Antibody variants against an HPr-rel-A system PqqD family protein

The target is a bacterial HPr-rel-A system PqqD family protein: MDNNQSKQGQSVALPKADVLMRLALSDSGFVFDPVTGNSFTVNGSGLAILRRLQQQGSDLAGTVASLCEEFDVEAMAAERDVIEFANLLRNAFK

The starting antibody Fv, with heavy (H:) and light (L:) chains each numbered sequentially: VH: QVQLQESGPGLVKPSQTLSLTCSFSGFSLSTSGMGVGWIRQPSGKGLEWLAYIQSFDFMNYNPSLKSRLTISKDTSKNQVSLKITSVTAADTAVYFCARLYDNAFDYWGQGTLVTVSS VL: DIQMTQSTSSLSASVGDRVTITCRASQRIDNDLAWYQQKPGKAVKLLIYYASSLQSGVPSRFSGSGSGTDYTLTISSLQQEDFATYFCQQALNNPLTFGQGTKLEIK

In silico complex, binder last:
Amino acid sequence: MDNNQSKQGQSVALPKADVLMRLALSDSGFVFDPVTGNSFTVNGSGLAILRRLQQQGSDLAGTVASLCEEFDVEAMAAERDVIEFANLLRNAFK
Amino acid sequence: QVQLQESGPGLVKPSQTLSLTCSFSGFSLSTSGMGVGWIRQPSGKGLEWLAYIQSFDFMNYNPSLKSRLTISKDTSKNQVSLKITSVTAADTAVYFCARLYDNAFDYWGQGTLVTVSS
Amino acid sequence: DIQMTQSTSSLSASVGDRVTITCRASQRIDNDLAWYQQKPGKAVKLLIYYASSLQSGVPSRFSGSGSGTDYTLTISSLQQEDFATYFCQQALNNPLTFGQGTKLEIK
């Protein structure tokens, strides 16, 4: 199946903002959820996305805009990365 | 054609570190949504998930084993490695690697037996 | 941890029979469940994902159903090659957990 996830009119399910806000993040990419006790690690680009998702209240457009402003990346590439990362988060934190 | 193959030492002495490598073809970990995980099966027993690694070096470990596990990837070689420190007889098992896609392990290797023996 | 229980460890049936294998989760798992087939000396094979979606290349005699905590794998007309051990697995919460397996023996 085609992995193109962002098109005009296409629905995207991001993690709930309250789940994101409870996560404890470190500069090393360590992430801890005090509710479930689960933890994981991510690299620098994953950490950047996670922080923007927290800052933007889990809003796709705002997160993509913030990443494009800071990191000089194309909007479509950033959107693809955010959607992929959000899918990983949903699987990791419920 | 997706294929995965485990390689490991076969025999490991107690207290040593067990190192396993998963070599795969037919997909890349740079592809969106792709991951590789490790599952083990002691003789005559059920399956136990150990860890997985995905894009963004997103790594998850079974909490009961987390202090002893390290998963890593080498995307250019299409390999994922698992280390288990301080092994005991309880770590004797067949070890599988499998592709994680869309919340399921859709392709598995044949497994490699690791025996921990004095 | 979400415990997955397959209450039947071994099950005997004849070729052509309809077989059901059950799996119960210790809490609701929102259909985030997969079924696997394991044969001796062979790679484990994914049969069903998301509780009821058939994996590509899996014969249509396999189907999955259930919701909440109770899930079933059905083989509508058992074939000789279906002799195997079957495992369920939840993917809702870390750690990912498997049922202990149901060994299907052909009479």
């Amino acid at each position: 199946m085609d992995n193109n996830q962002s098109k005009q009119g296409q629905s995207v399910a991001l993690p709930k903002a309250d789940v994101l806000m409870r996560l404890a993040l470190s500069d090393s990419g360590f992430v801890f959820d005090p509710v479930t006790g689960n933890s994981f690690t991510v690299n620098g680009s994953g950490l950047a996305i996670l922080r923007r998702l927290q800052q933007q209240g889990s809003d796709l457009a705002g997160t993509v805009a913030s990443l494009c402003e800071e990191f000089d990346v194309e909007a479509m590439a950033a959107e693809r990365d955010v959607i992929e990362f959000a899918n990983l988060l949903r699987n990791a934190f419920k | 054609q997706v294929q995965l193959q485990e390689s490991g030492p076969g025999l490991v002495k107690p207290s040593q570190t067990l190192s396993l490598t998963c070599s795969f073809s037919g997909f890349s970990l740079s592809t969106s949504g792709m991951g590789v995980g490790w599952i083990r099966q002691p003789s005559g027993k059920g399956l136990e998930w150990l860890a997985y690694i995905q894009s963004f070096d997103f790594m998850n470990y079974n909490p009961s084993l987390k202090s002893r596990l390290t998963i890593s990837k080498d995307t250019s070689k299409n390999q994922v490695s698992l280390k288990i420190t301080s092994v005991t007889a309880a770590d004797t098992a067949v070890y599988f690697c499998a592709r994680l896609y869309d919340n399921a392990f859709d392709y598995w290797g044949q497994g490699t037996l690791v025996t921990v023996s004095s | 941890d979400i415990q997955m229980t397959q209450s039947t460890s071994s099950l005997s049936a004849s070729v052509g029979d309809r077989v059901t294998i059950t799996c119960r989760a210790s809490q609701r798992i929102d259909n985030d469940l997969a079924w696997y087939q394991q044969k001796p000396g062979k790679a484990v094979k994914l049969l069903i994902y998301y509780a009821s979606s058939l994996q590509s290349g899996v014969p249509s005699r396999f189907s999955g159903s259930g919701s909440g905590t109770d899930y079933t794998l059905t083989i509508s007309s058992l074939q000789q090659e279906d002799f195997a051990t079957y495992f369920c697995q939840q993917a809702l919460n870390n750690p990912l957990t498997f049922g202990q397996g149901t060994k299907l023996e052909i009479k």

All structures and binding effects here are predicted by computation; none is measured.

What does H:F58G/L:L92V do to the starting design, the first reference? The pair is predicted to be strongly damaging. In the reference, H:Phe58 of CDR-H2 rests against target Phe40, Val42, Leu88 and Ala92, while L:Leu92 of CDR-L3 lies against target Lys94. The variant cannot be placed reliably on the target. Removing a ring from that hydrophobic patch is a likely cause, though the shorter light-chain residue may contribute.

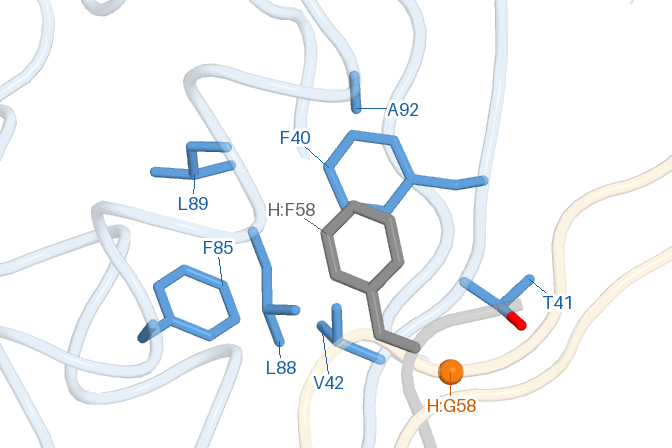
H:F58G overlaid on the reference pose near target Phe40, Val42 and Leu88, with the old side chain gray, the new residue orange and the target's residues blue. The close-ups each come from a single predicted structure, whose polar contacts are dashed; only those that persist from model to model count as bonds in the text.

How does H:G33R/H:N60H fare? It is predicted to be damaging. The backbone of H:Gly33 in CDR-H1 hydrogen-bonds to target Glu84, and H:Asn60 in CDR-H2 grazes target Ser39, Phe40 and Ala92. The larger replacements may crowd these sites, but no dependable pose emerges to show it.

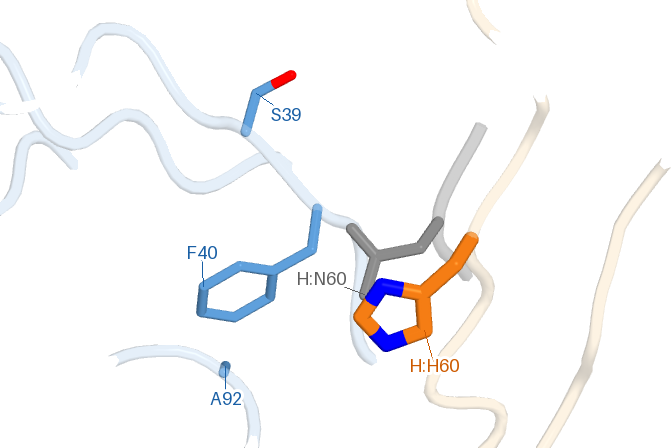
H:N60H beside target Ser39, Phe40 and Ala92.

What follows from L:D32Y/L:N94T? These edits are predicted to be advantageous, and the design becomes the reference. L:Asp32 in CDR-L1 only brushes target Lys94, whereas tyrosine settles against both Lys94 and Gln5 of the target. Position L:94 in CDR-L3 keeps its faint contact with target Asn38. A ring lying along these long side chains plausibly explains the gain, although neither edit is tested alone.

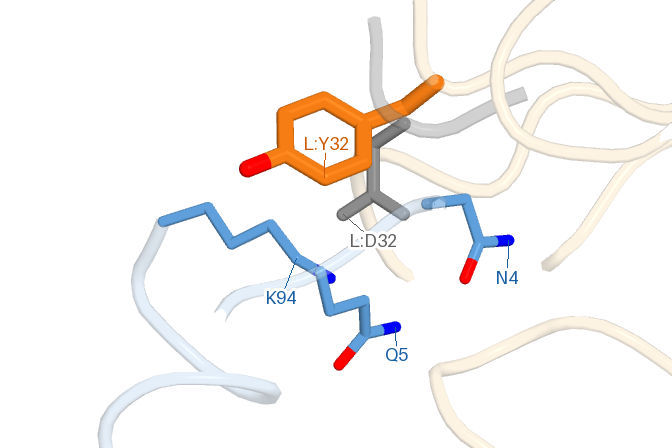
L:D32Y with target Asn4, Gln5 and Lys94.

What if CDR-H3 receives H:Y101K/H:N103G? The change is predicted to be severely damaging, and the binding pose becomes uncertain. In the reference, H:Tyr101 has no lasting target contact, and H:Asn103 only skims target Gln5, Asn91 and Lys94. Such light contacts do not explain the loss. An added positive charge or a more flexible backbone might disturb the loop.

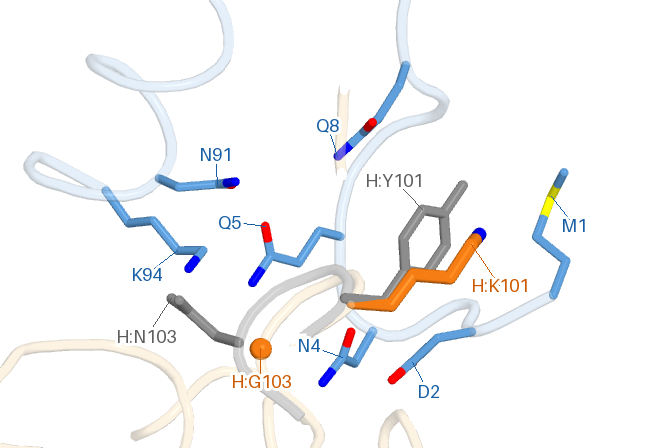
H:Y101K/H:N103G overlaid on the reference pose near target Gln5, Asn91 and Lys94.

How does H:M59L/L:Y49R compare with the reference? This combination is predicted to be damaging. Leucine at H:59 in CDR-H2 keeps methionine's backbone hydrogen bond with target Thr41 and adds packing there. Framework position L:49 has no steady target contact as either tyrosine or arginine. The pose shifts, and H:Asn60 gains a hydrogen bond to the backbone of target Ser39, so the contacts leave the decline unexplained.

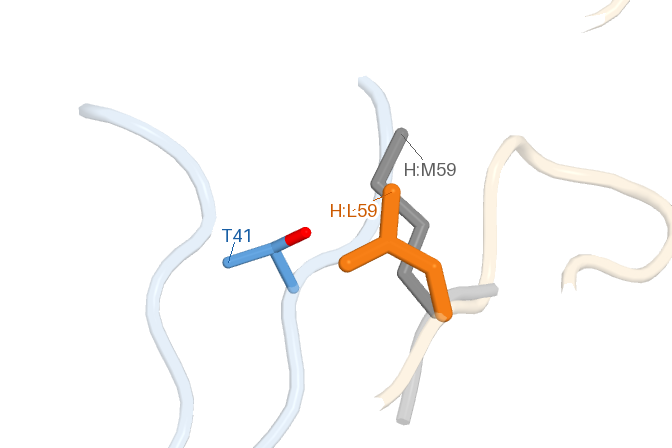
H:M59L next to target Thr41.

What about H:M59I/H:Y101D? The pair is predicted to be advantageous and is carried forward. Isoleucine preserves the bond with target Thr41, which uses only backbone atoms. H:Asp101 meets target Ser6, where tyrosine had no stable partner. Nearby, H:Asp102 gains a salt bridge with target Lys94, and H:Asn103 a hydrogen bond to the backbone of target Asn91. The smaller residue may let CDR-H3 seat better, but the credit cannot be divided between the edits.

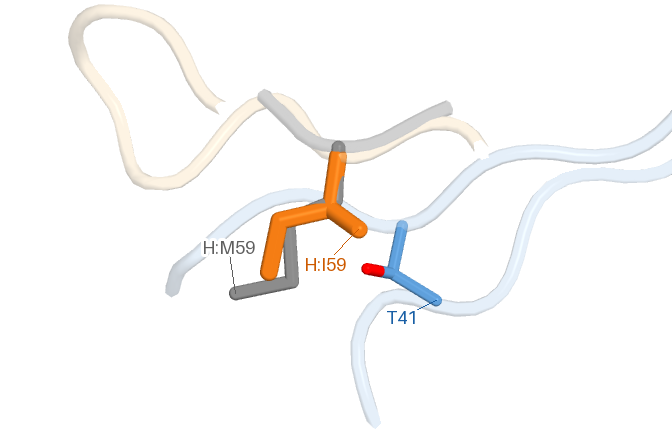
H:M59I next to target Thr41.

What is the effect of H:R99N/H:D102Y in CDR-H3? It is predicted to be strongly damaging. Position H:99 holds no steady target contact before or after. H:Tyr102 reaches target Lys7, Gln8, Asn87 and Asn91 and hydrogen-bonds to Gln8, but gives up aspartate's salt bridge with target Lys94. H:Asn103 also loses its bond to target Asn91, and H:Phe58 its contact with target Ala92. The ring's wider reach apparently cannot make up for these losses.

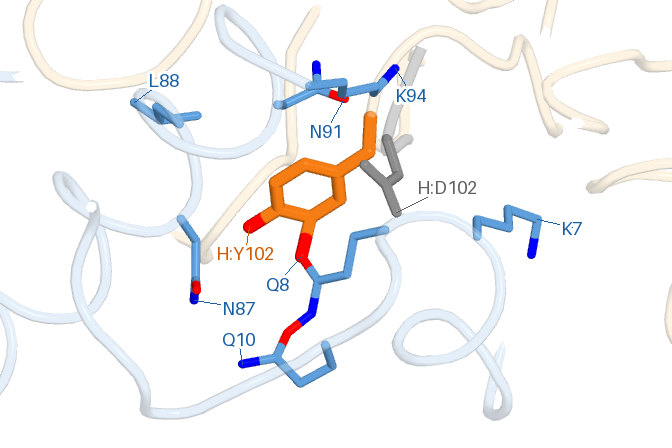
H:D102Y among target Lys7, Gln8, Asn87, Asn91 and Lys94.

What does H:D57Y do alone? This edit is predicted to be severely damaging. H:Asp57 sits against target Asn43, between the two phenylalanines of CDR-H2, and the tyrosine variant has no reliable pose. A bulky ring may not fit here, or aspartate may support the loop shape that presents its neighbors.

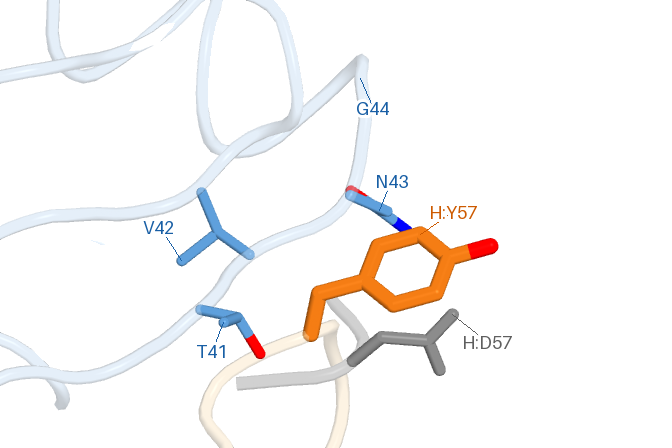
H:D57Y overlaid on the reference pose beside target Thr41, Val42, Asn43 and Gly44.

How does the design respond to L:Y49L? The edit is predicted to be tolerated, with essentially no change, and the reference stays. By now L:Tyr49 leans on target Lys7. Leucine loses that contact and the pose shifts, so the level outcome suggests that this framework contact contributes little.

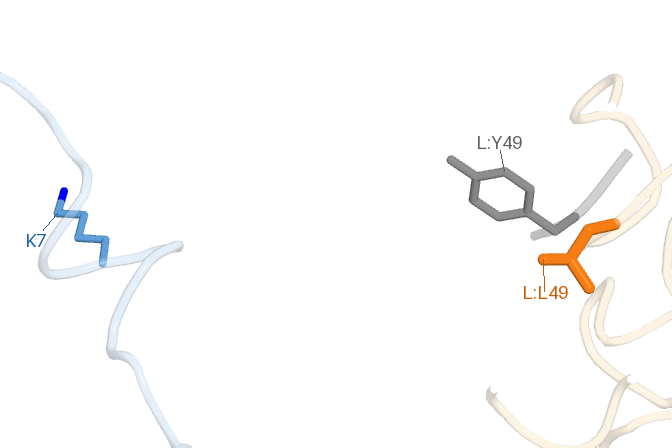
L:Y49L near target Lys7.

What happens with H:A104Y? Tyrosine at this CDR-H3 position is predicted to be advantageous and joins the reference. Alanine makes no steady target contact, while the ring lies against target Lys7, a fitting partner because of lysine's long hydrocarbon stem. Hydrogen bonds also appear from the H:Gly26 backbone and H:Arg99 to target Asn4, and from H:Asp101 to target Ser6. This single edit seems to help secure the target's N-terminal loop.

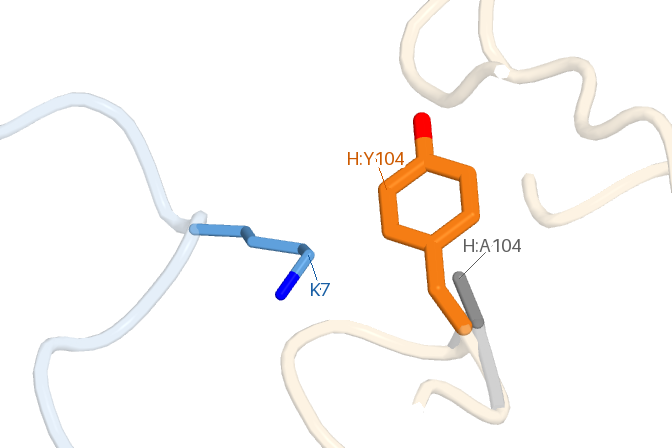
H:A104Y with target Lys7.

Where does H:G26L/H:F58P lead? The pair is predicted to be strongly damaging, leaving no trustworthy pose. In the reference, H:Gly26 of CDR-H1 bonds through its backbone to target Asn4, and H:Phe58 covers target Phe40, Val42, Phe85 and Leu88. Proline removes the aromatic ring and constrains the backbone, a plausible cause, although the leucine's share is unknown.

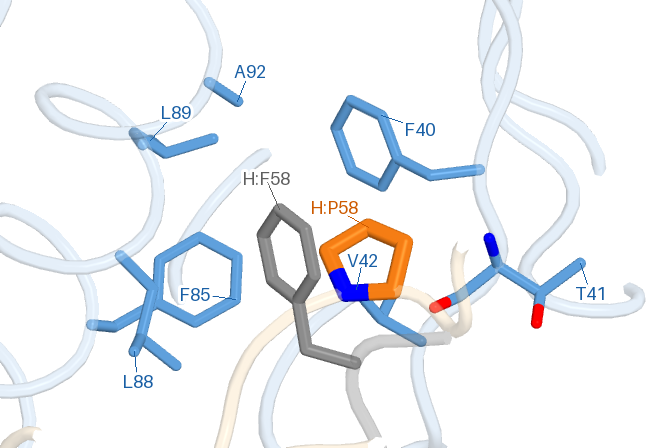
H:F58P overlaid on the reference pose near target Phe40, Val42, Phe85 and Leu88.

How does H:G26M/H:F56M turn out? Together these edits are predicted to be severely damaging. H:Met26 retains the backbone bond to target Asn4. H:Phe56 lies against target Ser45, Gly46, Ile49, Asp81, Glu84 and Phe85. Methionine keeps the backbone pairing with target Asn43 and reaches Leu88, but lets go of Ser45, Gly46 and Glu84. Elsewhere, hydrogen bonds form to target Asn91, while H:Asp102 and H:Tyr104 leave target Lys7. A flexible chain probably fills this site between helices less well than a flat ring.

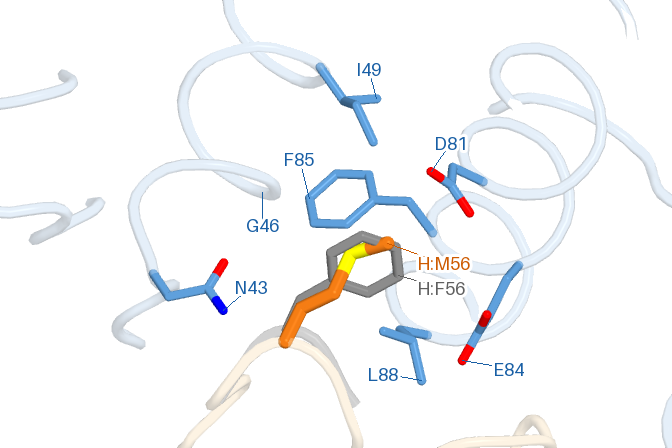
H:F56M among target Asn43, Ile49, Asp81, Phe85 and Leu88.

What comes of H:G33K/H:F58L? The combination is predicted to be strongly damaging. H:Gly33 now just grazes target Leu88, and lysine finds no steady partner. H:Leu58 keeps target Phe40, Val42 and Leu88 but misses Phe85. The bonds from H:Gly26 and H:Arg99 to the target's N-terminal loop disappear, while new ones form to target Asn91 and Lys94. Both the thinner hydrophobic contact and the lost bonds may matter.

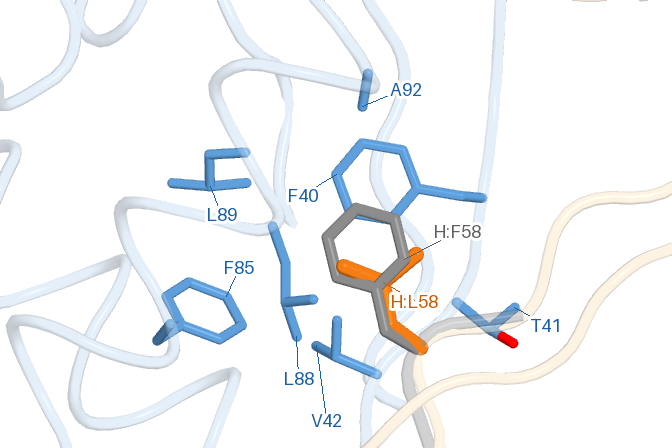
H:F58L with target Phe40, Val42, Phe85 and Leu88.

What if CDR-H2 carries H:S55F/H:F56W? This is predicted to be severely damaging. H:Ser55 hydrogen-bonds to target Glu84, whereas phenylalanine has no hydroxyl and only brushes target Leu88. H:Trp56 keeps the old ring's contacts and adds target Leu88, and H:Ser32 comes against target Glu84. The lost hydrogen bond or strain from two larger side chains could be responsible.

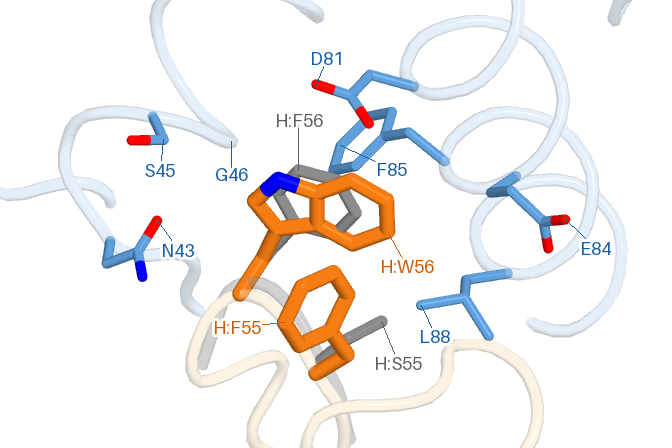
H:S55F/H:F56W near target Asn43, Asp81, Glu84, Phe85 and Leu88.

How does H:F58M perform by itself? Methionine here is predicted to be damaging. It touches target Phe40, Val42, Phe85 and Leu88, as phenylalanine does, and adds Leu89. Since no partner is lost, the difference may lie in the fit of a rigid ring against the target's aromatic residues.

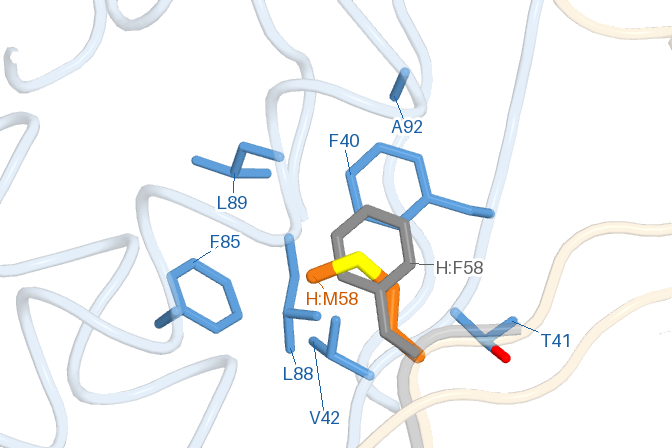
H:F58M with target Phe40, Val42, Phe85, Leu88 and Leu89.

And H:F58L/L:Y32N? The pair is predicted to be damaging. H:Leu58 holds only target Phe40 and Val42, and L:Asn32 scarcely reaches target Lys94, where tyrosine made firm contact. H:Asp102 also leaves target Lys7. New backbone hydrogen bonds to target Lys94 and contact between H:Phe56 and target Leu88 seem too little to replace the two rings.

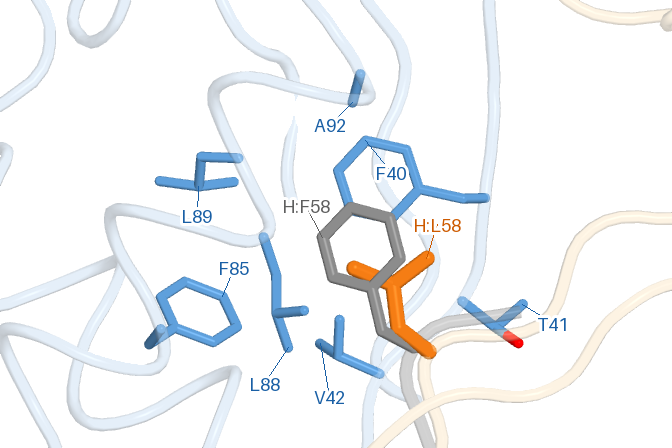
H:F58L beside target Phe40, Val42, Phe85 and Leu88.

What does H:M34L/H:D101Y change? It is predicted to be tolerated, about level with the reference, which is kept. In CDR-H1, H:Met34 rests on target Asn4, while leucine only skims target Gln5. H:Asp101 hydrogen-bonds to target Ser6 and the Lys7 backbone and forms a salt bridge with Lys7; tyrosine instead lies against target Asn4 and bonds to its backbone. H:Gly26 and H:Arg99 lose their bonds to this loop, while H:Ser32 gains contact with target Glu84 and H:Asp102 bonds to target Asn91. The exchanges appear to balance.

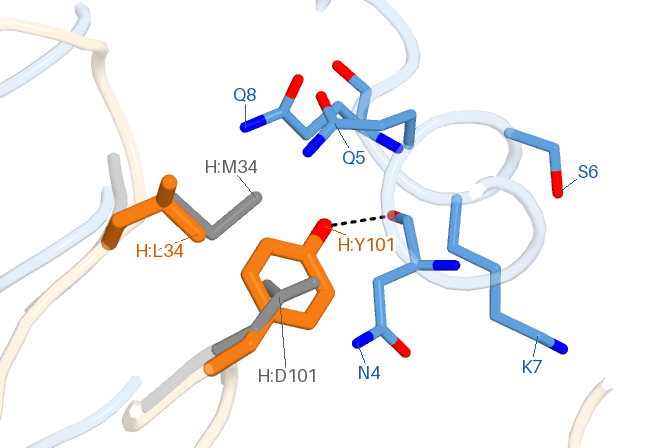
H:M34L/H:D101Y near target Asn4, Gln5, Ser6, Lys7 and Gln8.

The best design carries H:M59I/H:Y101D/H:A104Y/L:D32Y/L:N94T, a set predicted to be strongly advantageous over the start, with a confidently modelled interface: VH: QVQLQESGPGLVKPSQTLSLTCSFSGFSLSTSGMGVGWIRQPSGKGLEWLAYIQSFDFINYNPSLKSRLTISKDTSKNQVSLKITSVTAADTAVYFCARLDDNYFDYWGQGTLVTVSS VL: DIQMTQSTSSLSASVGDRVTITCRASQRIDNYLAWYQQKPGKAVKLLIYYASSLQSGVPSRFSGSGSGTDYTLTISSLQQEDFATYFCQQALNTPLTFGQGTKLEIK

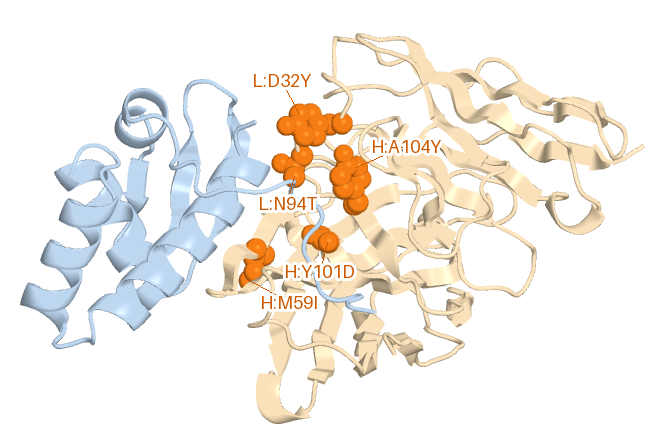
The whole final complex, with the target pale blue, the binder pale orange and side chains that differ from the start as orange spheres.

For this target, the predictions favor an interface built on CDR-H2. H:Phe56 fits against the target helices around Ile49 and Phe85, and H:Phe58 covers target Phe40, Val42, Phe85 and Leu88. Small polar residues suit the adjacent positions, with H:Ser55 bonding to target Glu84 and H:Asp57 beside target Asn43, while the backbones of H:56 and H:59 pair with target Asn43 and Thr41.

Around that core, the predictions favor meeting the target's lysines with tyrosines and acids: H:Tyr104 at Lys7, and L:Tyr32 and H:Asp102 at Lys94. H:Asp101 also pairs with target Lys7, but it appears replaceable, as does L:Tyr49. The predictions disfavor replacing H:Phe58 or putting a ring at H:57. On the evidence of paired edits only, they also disfavor changing H:Ser55, H:Phe56 or H:Asp102, or placing long basic side chains at H:33 or H:101. Extra contacts alone do not ensure better predicted binding.